# Redesigning a minibinder against a putative immunity protein from *Rothia dentocariosa*

The target is a putative immunity protein from *Rothia dentocariosa*; the sequence may be a single domain of it.

Target: METLQSAPDPKDLTLSIDERRELIVWAADCMYRILPIFEKQYPADPRLRQGLAAVAEFNRGALSVGTMRQHALLCHATARDCETPSAQAVARACGHAIAIAHMGAHARNIERYTRKVL

Starting minibinder: MSEEEEDERLVEELAERGGRLVSRIAERALRSPDGPSPEEVVARVDAALWAVLFALVRALREARRERR

Structures and outcomes alike are computed, not measured: each binding effect is a prediction, made by scoring an interface that a model generated.

## A48R, L53T, E62R

This variant changed three positions on the binder's helix 2, and it ranked far worse than the starting design, which stayed the working design. A48 had sat against the target's M103, L53 against its W26, and E62 against its P85 and S86. R48 reached L23 as well as M103, and R62 kept its neighbors and added a hydrogen bond to the backbone of P85. T53, though, almost lost W26. Threonine is smaller and more polar than leucine, which may have cost apolar contact there, but the three changes can't be separated.

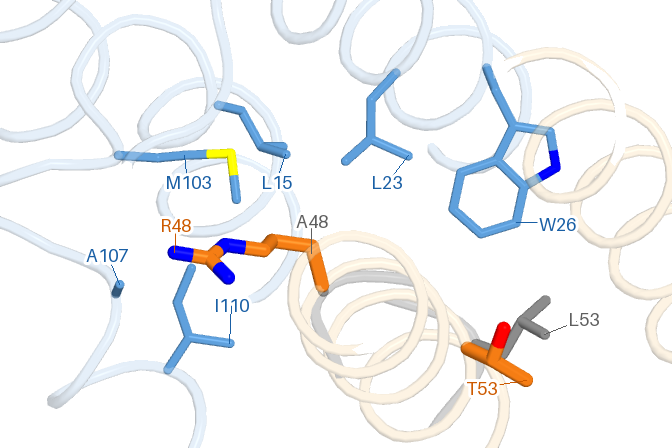
Close-up of A48R and L53T, with the old side chains gray, the new ones orange and the target's residues, including L23, W26 and M103, blue. Only one of the repeated predictions is pictured each time, with dashes for its possible hydrogen bonds; some don't hold up in repeat predictions, and the text doesn't count them.

## L14F

This single change, in the middle of the binder's helix 1, ranked better and became the new working design. L14 had packed on the target's C30, while its backbone hydrogen-bonded to W26. F14 kept that backbone bond, and its side chain lay against W26, D29, C30 and R33. The likely reason is size: a large, apolar aromatic ring covers more of this surface than leucine does. Nearby, the binder's L21 also picked up contact with W26.

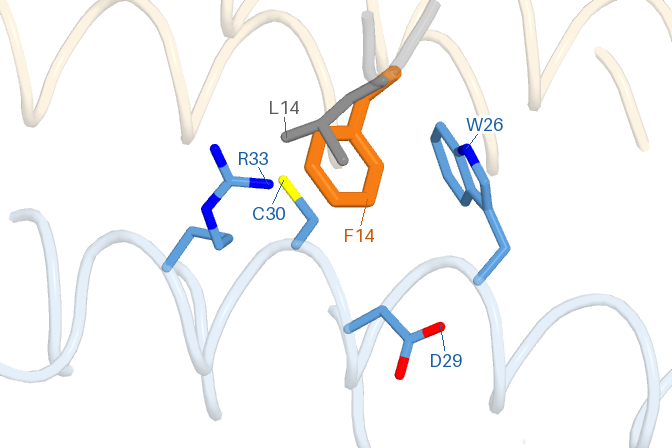
Close-up of L14F beside the target's W26, D29, C30 and R33.

## R24F, L53A, A55R

Together, one change on helix 1 and two on helix 2 were predicted to be highly deleterious, so the F14 design was kept. In that design, R24 formed a salt bridge with the target's E22, L53 packed on W26, and A55 packed on A93. The model did not settle on a reliable placement for the variant, so there are no new contacts to read. Phenylalanine has no charge to offer E22, which may have contributed, but nothing here isolates it from the other two.

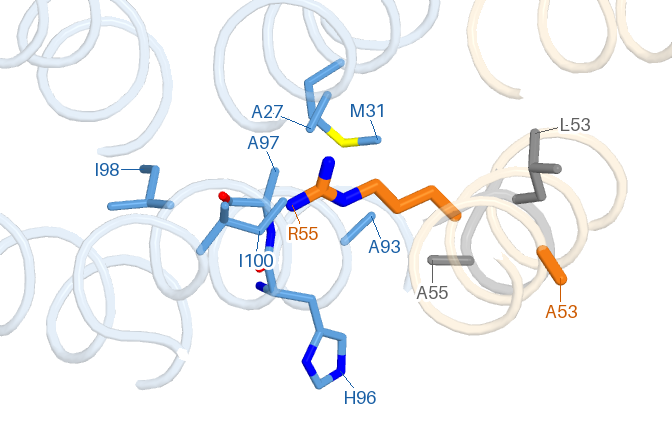
Close-up of L53A and A55R, with the variant laid onto the earlier design's pose, near the target's A93, H96 and I100.

## E13W, A48W, V52Y

Three large aromatics went in at once, one on helix 1 and two on helix 2, and the variant ranked far lower than the working design, which did not change. On contacts alone that is surprising. W13 gave up E13's salt bridge with the target's R33 but packed on W26, D29, C30 and R33. W48 touched five target residues where A48 had touched only M103. Y52 kept V52's contacts with W26, A27 and C30, reached M31, A93 and A97, and hydrogen-bonded to the backbone of A27. Meanwhile F14 lost W26 and D29. Crowding from so much added bulk is one possible reading, but the contact list doesn't prove it.

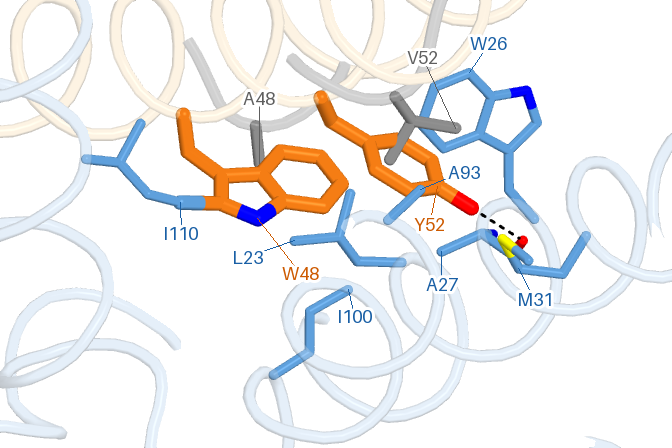
Close-up of V52Y and A48W among target residues including L23, W26, A27 and A93.

## L53M

This lone change on helix 2 was predicted to be neutral, and the working design was kept as it was. Both L53 and M53 packed on the target's W26. The two side chains are similar in size and both apolar, which probably explains why the swap made so little difference.

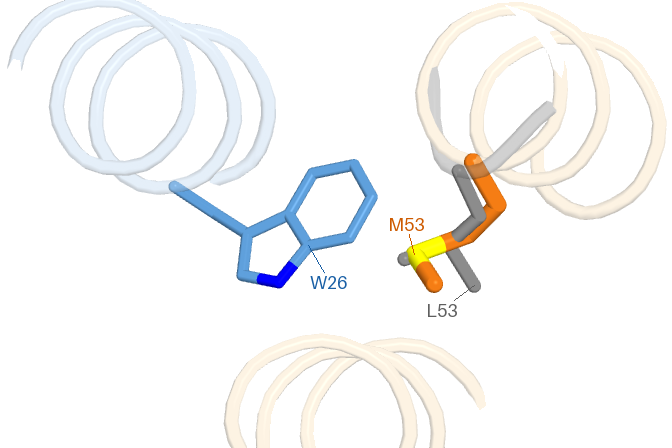
Close-up of L53M against the target's W26.

## F14V, L56W, A59L

This set altered helix 1 once and helix 2 twice, and it was predicted to be severely harmful; the working design stood. F14 had covered W26, D29, C30 and R33 on the target, L56 had packed on C30 and I34, and A59 on A89 and V90. The model gave no dependable position for the replacements. Valine is much smaller than phenylalanine and would probably cover less of the W26 region, though the two larger side chains on helix 2 could equally be at fault.

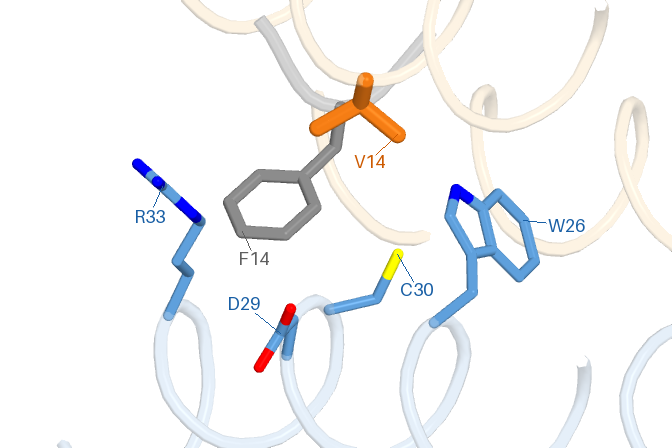
Close-up of F14V near the target's W26, D29, C30 and R33.

## E13K, D34H, L53K

With changes on helix 1, in the loop and on helix 2, this variant ranked far worse, and the working design carried on unchanged. E13 had formed a salt bridge with the target's R33, and L53 had packed on W26; D34 had no steady contact to lose. Again the predicted pose was too uncertain to interpret. K13 would bring a positive charge toward the positive R33, a plausible problem, but K53 arrived in the same variant.

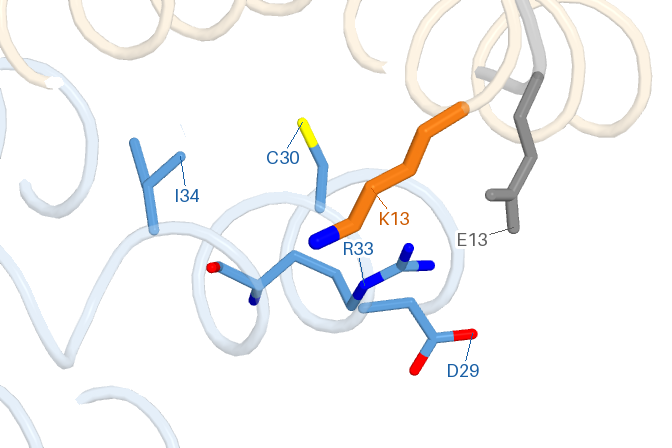
Close-up of E13K, with the variant laid onto the earlier design's pose, near the target's D29, C30, R33 and I34.

## R28K, D34E, E62Y

This combination ranked worse, a plain loss though not among the largest, so the working design stayed. On helix 1, K28 made a salt bridge with the target's E19 where R28 had used E22. E34, in the loop, touched nothing steadily, just like D34. On helix 2, Y62 still packed on P85 and S86. Elsewhere the binder's R17 gained W26 and L56 lost C30. These modest shifts don't clearly explain the drop.

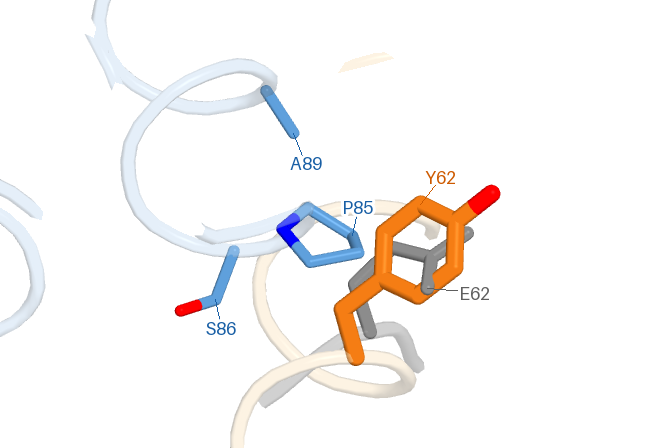
Close-up of E62Y beside the target's P85, S86 and A89.

## L10H, E13N, I25F

All three changes fell on helix 1, and together they were predicted to be harmless, neither gaining nor losing enough to replace the working design. H10 still packed on the target's R33 and added a hydrogen bond to it. N13 lost E13's salt bridge with R33, but the binder's D7 formed one instead, which may have offset the loss. F25 kept I25's contact with E19 and added L15 and E22, while R28 gained a salt bridge with E19. Against that, F14 lost W26 and L56 lost C30.

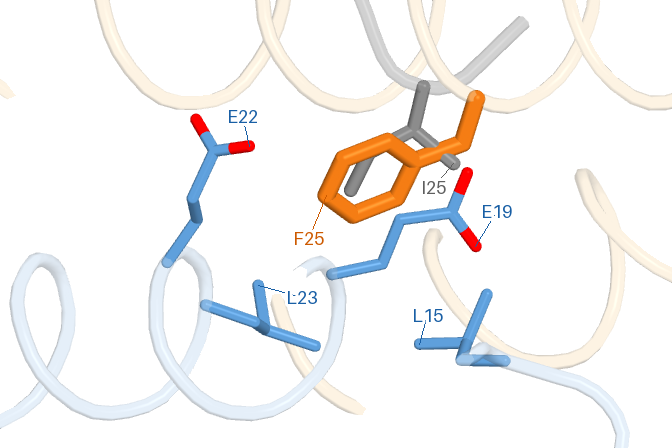
Close-up of I25F among the target's L15, E19, E22 and L23.

## R44K, A48L, A55M

These helix 2 changes ranked about level with the working design, which was therefore retained. K44 packed on the target's T14 rather than L15, L48 on I100 rather than M103, and M55 kept A93 and added H96. Contacts were traded more than lost, and the charge at 44 was preserved, which fits a neutral result.

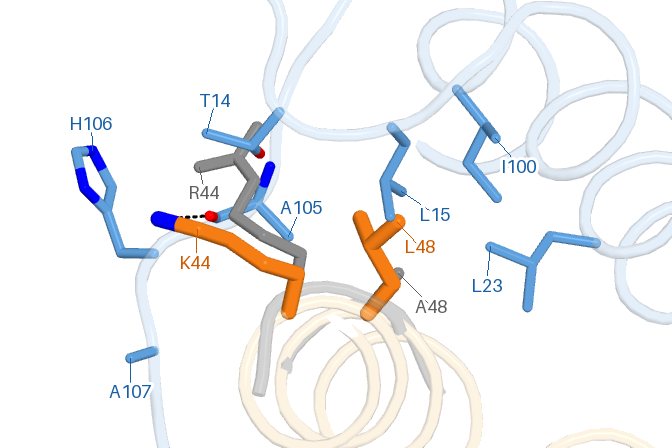
Close-up of R44K and A48L, with the old binder laid onto the new pose, near the target's T14, L15, L23 and I100.

## R17F, L21K, L60A

Two changes on helix 1 and one on helix 2 sent this variant far down the ranking, leaving the working design in place. R17 had held a salt bridge with the target's D29, L21 had packed on E22, L23 and W26, and L60 on I34. No trustworthy pose came back. F17 cannot pair with D29's charge, a likely cost, but any of the three may have mattered.

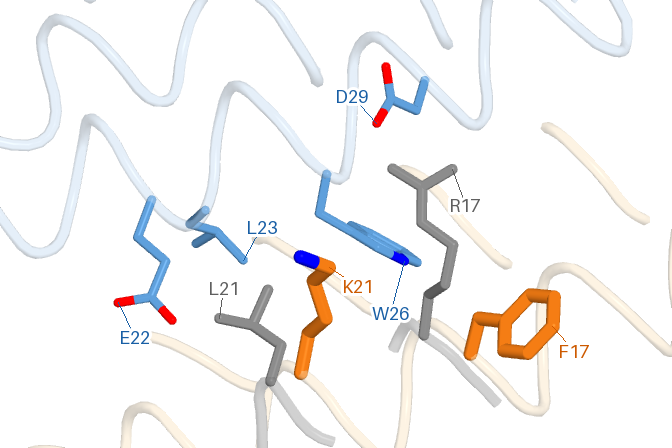
Close-up of L21K and R17F near the target's E22, L23, W26 and D29.

## F14H

Made alone on helix 1, this change was predicted to be strongly deleterious, and F14 stayed in the working design. H14 kept the backbone hydrogen bond to the target's W26 and still packed on D29 and C30, but its side chain lost W26 and R33. Histidine is smaller and more polar than phenylalanine, so it probably suits the surface around W26 less well. R17's new packing on W26 and D29 did not make up for it.

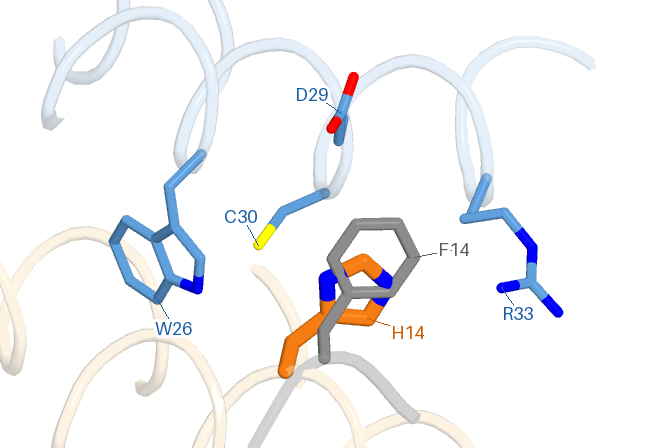
Close-up of F14H beside the target's W26, D29, C30 and R33.

## F14W, V52M, L60A

This variant, with one change on helix 1 and two on helix 2, also ranked far worse, and the working design was unchanged. F14 and V52 had both packed on the target's W26 and C30, and L60 on I34. The model could not place the new side chains with confidence. L60A shortens a side chain that had faced I34, a possible cost, but whether W14 would work alone remains open.

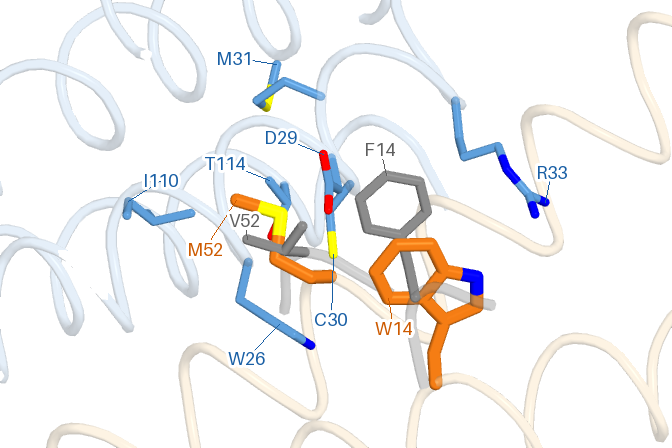
Close-up of V52M and F14W among target residues including W26, D29, C30 and M31.

## R17K, R24E, L53M

Two helix 1 charges and one helix 2 side chain changed here, and the result was predicted to be very harmful; the working design held. R17 had paired with the target's D29 and R24 with its E22. The pose was again unreliable. L53M had been neutral alone, so suspicion shifts to the other two, especially R24E, which would set a negative charge near the negative E22. Still, the pair was never split.

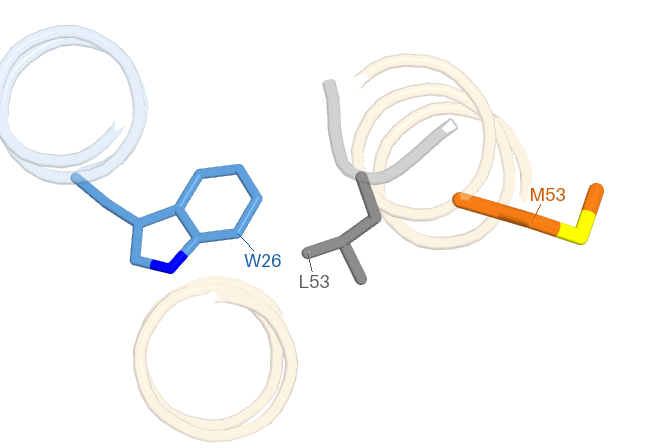
Close-up of L53M, with the variant laid onto the earlier design's pose, against the target's W26.

## V45A, R58E, A59V

These three helix 2 changes were predicted to be beneficial together, and the variant became the new working design. A45 gave up most of V45's packing on the target's L15 and L23. E58 packed on A89 and formed a salt bridge with R92, where R58 had made little contact. V59 kept A89 and V90 and added I34, which L60 let go. The opposite charge facing R92 is a likely contributor, though the gain belongs to the set.

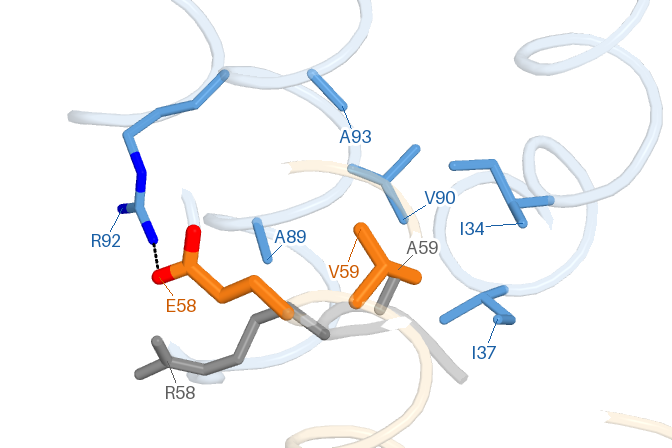
Close-up of A59V and R58E near the target's I34, A89, V90 and R92.

## F14L, G18R, E66L

Two changes on helix 1 and one near the end of helix 2 ranked far below the new working design, which was kept. L14 held the backbone bond to the target's W26 and packed on W26 and C30, but lost D29 and R33. R18 packed on W26. E66 had hydrogen-bonded to S86 and its backbone; L66, whose side chain cannot do that, only grazed L118. The whole pose also shifted, so no single contact explains the fall.

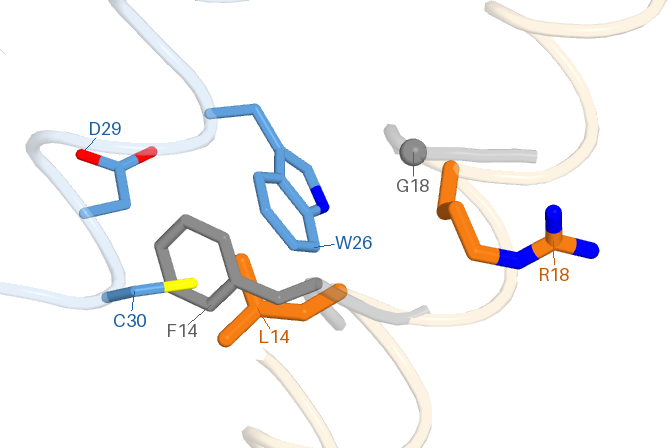
Close-up of F14L and G18R, with the old binder laid onto the new pose, near the target's W26, D29 and C30.

## R44S, F54D, A55D

This helix 2 set ranked about the same, so the working design was not replaced. S44 kept the target's L15 but lost T14 and M103. Position 54 had no steady contact before or after. D55 stayed on A93 and added a hydrogen bond to H96, which may have balanced the loss at 44.

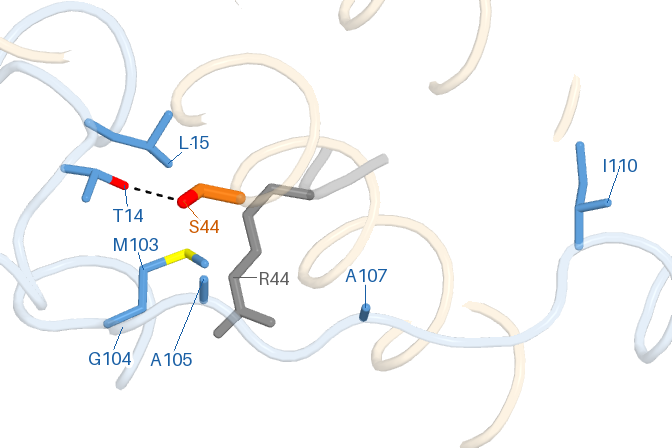
Close-up of R44S near the target's T14, L15, M103 and G104.

## The final design

The best design overall carried L14F, V45A, R58E and A59V, and it was predicted to rank far better than the start.

Final minibinder: MSEEEEDERLVEEFAERGGRLVSRIAERALRSPDGPSPEEVVARADAALWAVLFALVEVLREARRERR

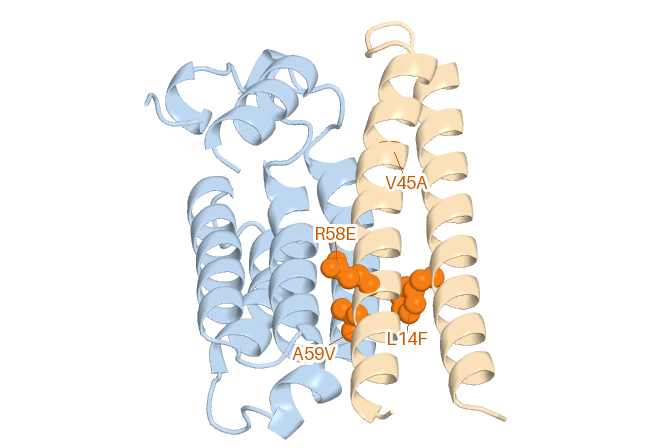
The whole final complex, with the target pale blue, the binder pale orange and the side chains that differ from the start shown as orange spheres.

## What this target wants from a binder

The predictions favor a large, apolar aromatic at binder position 14, against the target's W26, D29, C30 and R33. Phenylalanine beat leucine and histidine in single changes; valine and tryptophan failed only in company, so they are less certain.

Position 53 favors a mid-sized apolar side chain against W26. Leucine and methionine were equivalent, while alanine, threonine and lysine appeared only in losing sets. Leucine at 21 and 60 and valine at 52 also look worth keeping, on similarly mixed evidence.

Charge should complement the target: arginine at 17 and 24 toward D29 and E22, and glutamate at 58 toward R92. Glutamate at 13 suits R33, though asparagine was tolerated when D7 took over the salt bridge. At 66, glutamate's hydrogen bonds to S86 seem worth preserving.

Positions 44 and 55 look more forgiving, as several different side chains there were neutral within their sets. What to avoid, as far as these predictions go, is a small or polar side chain facing W26, a charge that matches its target neighbor, and several bulky aromatics added at once: more contacts did not guarantee a better rank.